Student: The target is a Brassica MADS-box domain-containing protein: MVKGKIEIKRIENLTSRQVTFSKRRKGLFKKAHELSVLCDAQVAAIVFSQKGRLYDFASSEKMVKGKIEIKRIENLTSRQVTFSKRRKGLFKKAHELSVLCDAQVAAIVFSQKGRLYDFASSDMQKMMERCEIHRNEYFGAENLRKQQYVQELKNEMVIMADKIELLRRHSR

The starting design is a 75-residue minibinder: SETERLKAQLEEVRAEQEQLRRNGELPPSLNLLYNAMIIMLKAFIKIARKAENGGDAEPSEEEDAEDMSILRSLP

A model of the two together, with the target as the first chain:
Amino acid sequence: MVKGKIEIKRIENLTSRQVTFSKRRKGLFKKAHELSVLCDAQVAAIVFSQKGRLYDFASSEKMVKGKIEIKRIENLTSRQVTFSKRRKGLFKKAHELSVLCDAQVAAIVFSQKGRLYDFASSDMQKMMERCEIHRNEYFGAENLRKQQYVQELKNEMVIMADKIELLRRHSR
Amino acid sequence: SETERLKAQLEEVRAEQEQLRRNGELPPSLNLLYNAMIIMLKAFIKIARKAENGGDAEPSEEEDAEDMSILRSLP
């Protein structure tokens, strides 16, 4: 899996780590997409950055037809060999991203026959829990924006009421 | 059962996604998150079904890898 099995370590330079994270994350999702199309697989990939920002990929539930630039491999034997090779490569890249960039990464692959393969840099159930927390924070942020808007309106009304009271006093 | 609990959770997540879609409240990034969660739940359901149906009998990843290794040896 790892080069030399113990040589992969977190990139220490922060700027280099951030650049590498962005590049490798995009490459990981590109590989996930390619696997899903070439081998008729269902793929999900979830990445949390060092600072906790969520990035995700999910293939469609059904294979897409039409104007796809890459197509499913037609030969069954070639498709199966390619699936095994690309799946292992995808999980290797997921592992490398998690170590090099101090990220939490999960990848889930269902073969065309429904066989499950998965990778997680931490426990997969813990990764699912983080996704649910992120979903809840998304809706919490929307609710907070609405509450903040209402509070701003209330503050404007208080200011307006104070101005009216000052004008009344001034006009005696 | 755990399988039935996970199936209920999957249906709840799908229902939430569909409601957001109908309301126009499902931007692409949130849609991707829901799709990823759905795929994860399908994985958990498959694992739970195997445990409930087979007891100790579980197809190993080594058996799957061995089968694919045979296919890779073909020209």

Where do they meet?

Tutor: Binder helix 2 lies across a hydrophobic surface formed by the target's strands (I46, I108, F110, L116) and one of its helices (M124, M128, C131). Binder helices 1 and 3 add mostly polar contacts. All structures and outcomes here are computed, not measured.

Student: Binder L32 only grazes target D56 and A58. What does L32R do?

Tutor: It is expected to help, and this variant becomes the running best. Arginine forms salt bridges with target D56 and E61, so a positive charge probably suits this acidic patch.

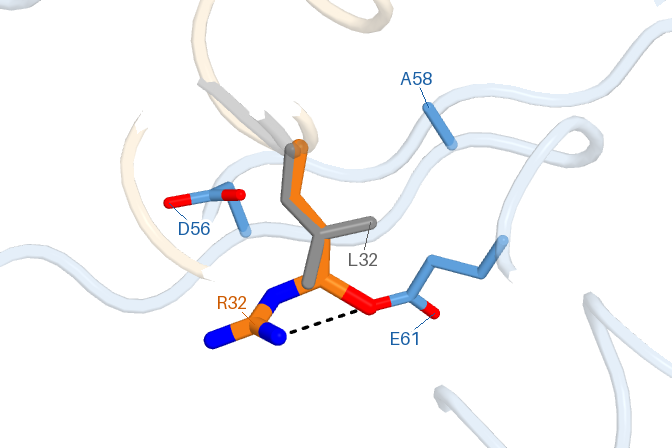
L32R beside target D56, A58 and E61, with the old side chain gray, the new one orange and target residues blue. Each close-up shows one of several predicted models, with close polar atoms joined by dashes; the discussion ignores those that don't recur across predictions.

Student: What about R32A, replacing the arginine that pairs with those two acids?

Tutor: That is strongly disfavored by the calculation, and no reliable complex emerges. Alanine presumably offers neither arginine's charge nor leucine's bulk.

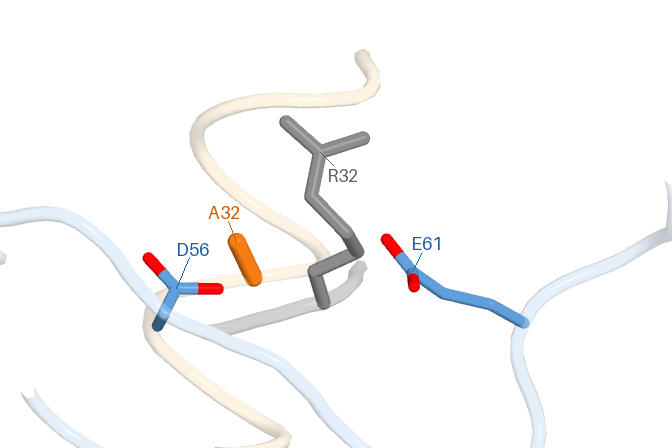
R32A laid onto the earlier pose, with target D56 and E61.

Student: Binder L41 rests against target M128. How does L41F fare?

Tutor: It is computed to be unfavorable. Phenylalanine still meets M128, but the binder shifts and its Q9 loses a hydrogen bond to target E132. The ring may be too bulky.

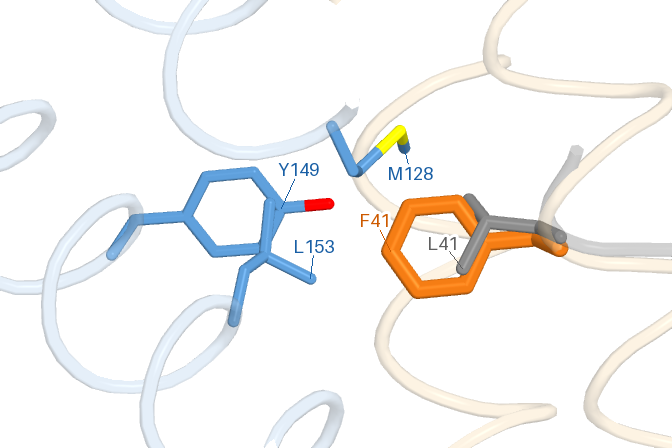
L41F near target M128, Y149 and L153, with the old binder laid onto the new pose.

Student: Binder L33 touches target C131 and R135, and its backbone hydrogen-bonds to D56. And L33F?

Tutor: It is predicted to be harmless but no improvement, so leucine stays. The ring adds packing against target L54, D56 and H134, while binder M40 loses target I108, perhaps offsetting the gain.

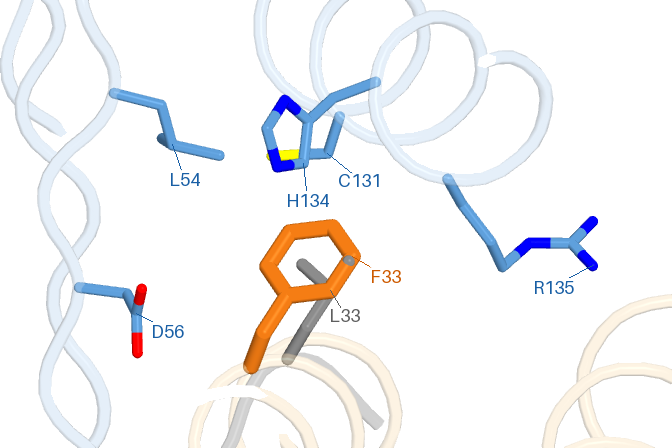
L33F among target L54, D56, C131, H134 and R135.

Student: Binder M40 sits against target I46, I108 and M128. What happens with M40D?

Tutor: It is expected to hurt badly. The binder has no convincing placement, probably because burying a charge among hydrophobic residues is costly.

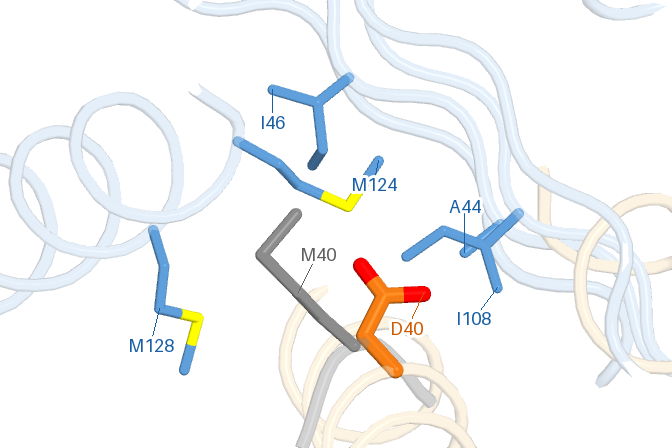
M40D laid onto the earlier pose, with target I46, I108, M124 and M128.

Student: Binder Y34 lies against target R135. What about Y34F?

Tutor: It is disfavored by the calculation. The ring keeps that contact, but the pose moves and binder L33 loses its backbone hydrogen bond to target D56. The contacts don't explain why the hydroxyl matters.

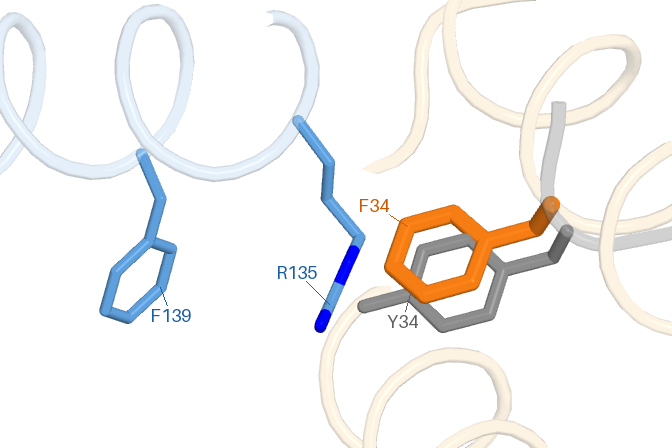
Y34F beside target R135 and F139.

Student: Back at binder M40, against target I46, I108 and M128, how does M40Y do?

Tutor: It is predicted to be very harmful. Tyrosine reaches further and hydrogen-bonds to the target backbone at I46, A106 and A107. However, the binder shifts, losing its Q9 and L33 hydrogen bonds and its L41 packing. Fitting the ring in seems to disrupt the surrounding interface.

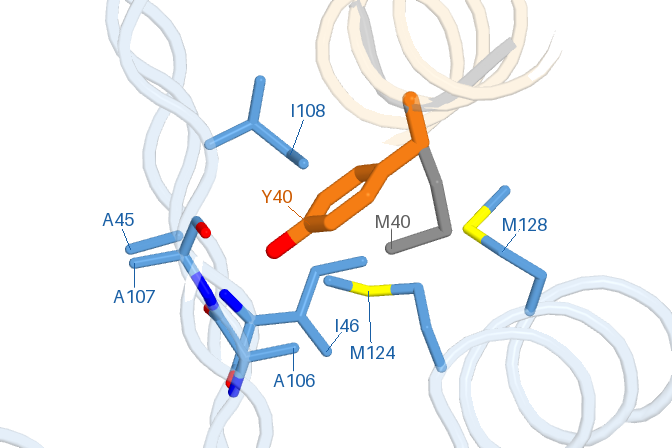
M40Y among target I46, A106, A107, I108, M124 and M128.

Student: Binder F44 contacts target M124, Q125 and M128. What does F44M do?

Tutor: It is favored by the calculation and joins L32R in the running best. Methionine keeps M124 and Q125, and binder M40 now reaches M124, though binder M37 loses target E132. A flexible chain may fit against this target helix more easily than a ring.

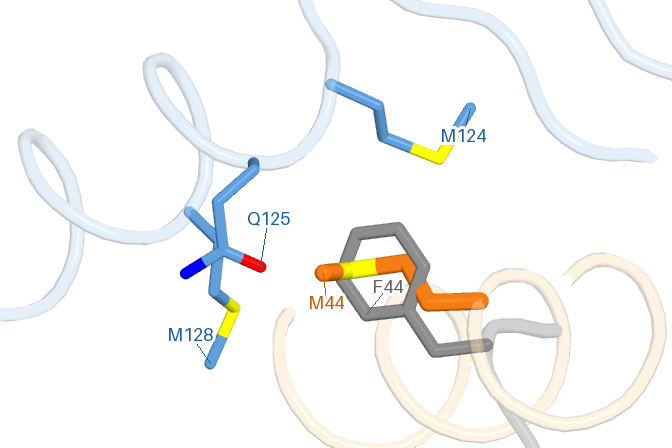
F44M beside target M124, Q125 and M128.

Student: Binder D64 pairs with target R115 in the starting design, but now has no lasting contact. What about D64I?

Tutor: It is computed to be favorable and is carried forward too. Isoleucine has no consistent target partner either, so the contacts leave the gain unexplained.

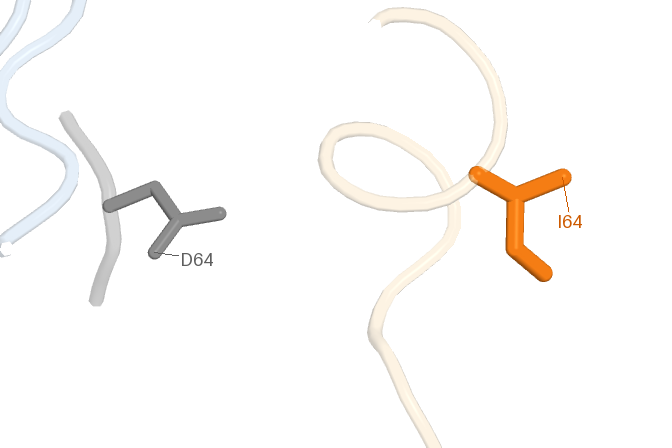
D64I, with the old binder laid onto the new pose and no target residue close enough to draw.

Student: Binder M37 nestles against target M128 and C131. And M37D?

Tutor: It is computed to be highly unfavorable, with no dependable pose. Aspartate likely removes hydrophobic packing and puts a charge where little water can reach it.

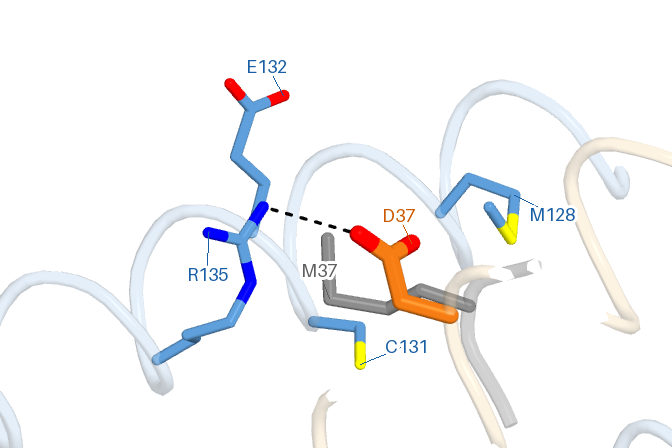
M37D near target M128, C131, E132 and R135.

Student: Binder A43 touches target I108, F110 and L116. How does A43T fare?

Tutor: It is expected to hurt greatly, and the binder cannot be placed with confidence. The space is probably too tight for a branched, partly polar side chain.

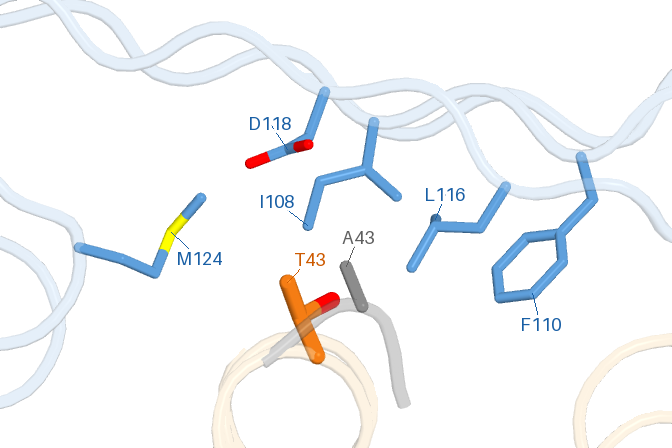
A43T among target I108, F110, L116, D118 and M124.

Student: Binder E63 leans on target R115. What does E63D do?

Tutor: It is predicted to be neutral, so glutamate stays. Aspartate keeps the contact and adds a salt bridge to R115, which may be worth little at the interface's edge.

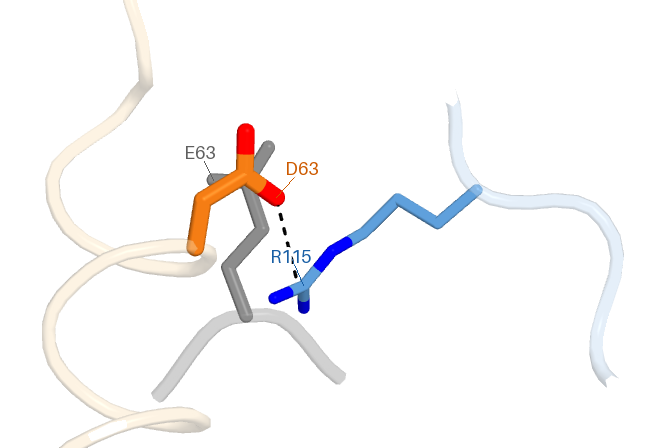
E63D beside target R115.

Student: And E63Y, at that same contact with target R115?

Tutor: It is expected to make little difference and is not kept. Tyrosine has no stable target contact, which suggests that this interaction is dispensable.

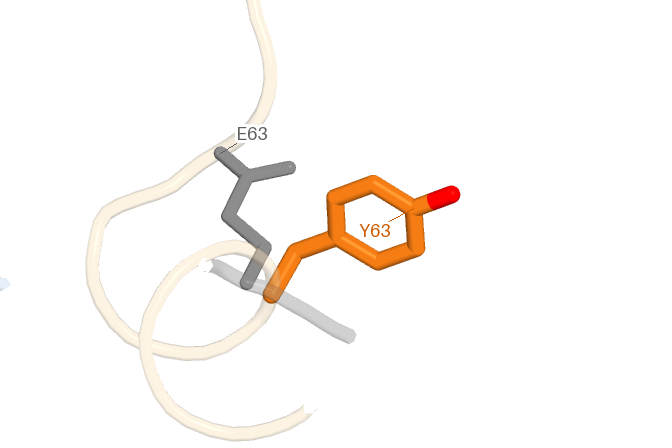
E63Y, with the old binder laid onto the new pose and no target residue within drawing range.

Student: Binder S73 just brushes target V81. What about S73R?

Tutor: It is computed to be neutral, leaving the running best unchanged. Arginine finds no lasting partner and probably faces solvent.

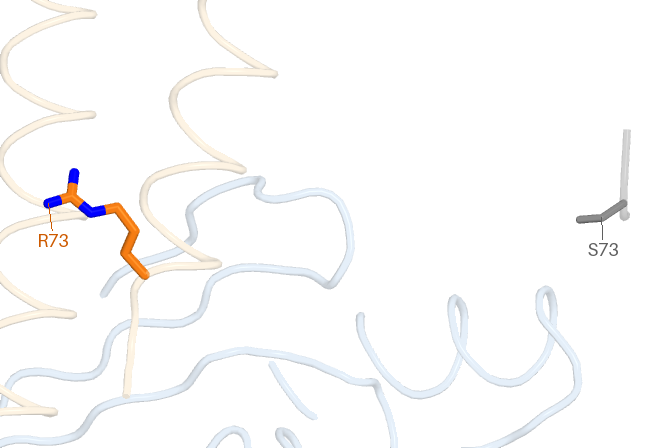
S73R, with the old binder laid onto the new pose and no target residue near enough to show.

Student: Binder R5 hydrogen-bonds to target Q125. What happens with R5I?

Tutor: It is predicted to be harmful. Isoleucine makes no consistent target contact, and the missing hydrogen bond is the likely cost.

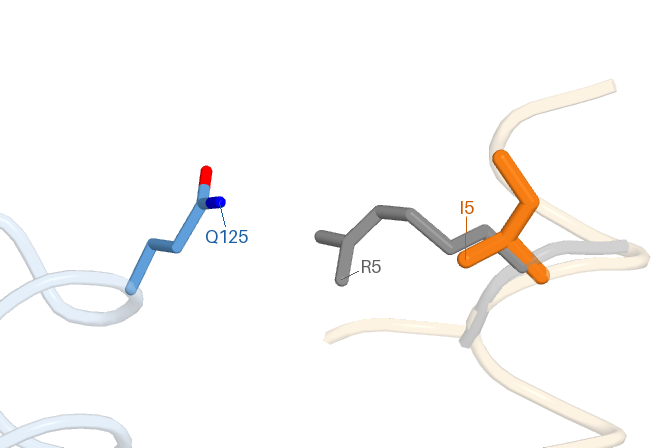
R5I near target Q125.

Student: Binder K46 touches target L116 and hydrogen-bonds to the backbone of G114. And K46Y?

Tutor: It is neither favored nor disfavored by the calculation, so lysine stays. Tyrosine lies against target R115 and L116. That packing, with new contacts elsewhere, may compensate for the lost hydrogen bond.

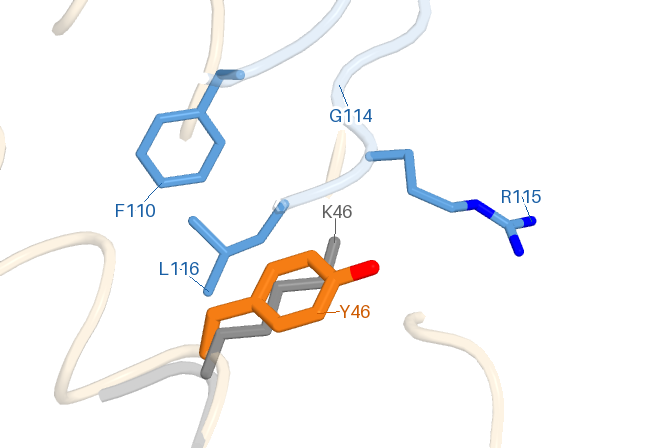
K46Y beside target F110, G114, R115 and L116.

Student: Binder M40 now contacts target I46, I108, M124 and M128. How does M40L do?

Tutor: It is strongly disfavored by the calculation. Leucine trades target I108 for M127, the pose shifts, and binder R32 loses its hydrogen bond to the target D56 backbone. Taken with aspartate and tyrosine, this suggests that the pocket needs a slender, flexible, nonpolar chain.

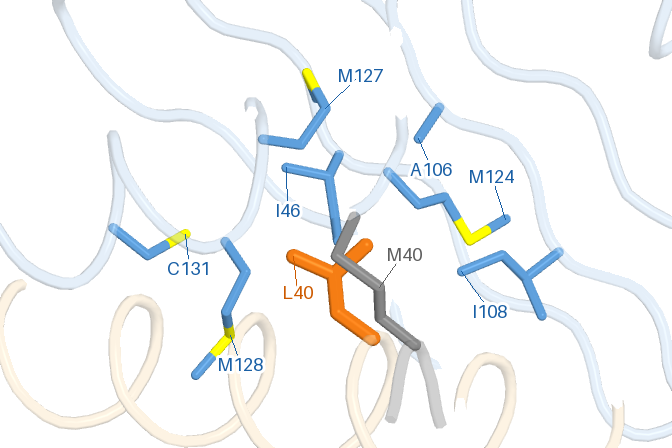
M40L among target I46, I108, M124, M127 and M128.

Student: Which design is best overall?

Tutor: The L32R/F44M/D64I variant, which is predicted to be far better than the start: SETERLKAQLEEVRAEQEQLRRNGELPPSLNRLYNAMIIMLKAMIKIARKAENGGDAEPSEEEIAEDMSILRSLP

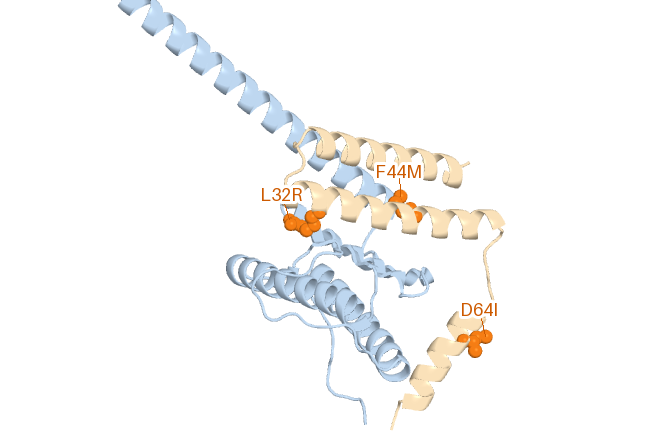
The final complex, with the target pale blue, the binder pale orange and the L32R/F44M/D64I side chains as orange spheres.

Student: So what does this target want from a binder?

Tutor: The predictions favor a closely fitted hydrophobic face on binder helix 2. That means methionine at 37 against target M128 and C131, methionine at 40 between the target's strands and helix, and a small alanine at 43 against target I108, F110 and L116. Leucine at 41 and methionine at 44 are both preferred to phenylalanine.

Around that core, they favor arginine at binder position 32 beside target D56, tyrosine at 34 against target R135, and a hydrogen-bonding arginine at 5 for target Q125. Isoleucine is preferred to aspartate at 64 for no evident reason, while binder positions 33, 46, 63 and 73 tolerate the edits tried.

They argue against aspartate in the core, alanine at 32, threonine at 43, and a ring or branch at 40. Extra contacts at one position are not expected to help if making them displaces the rest of the binder.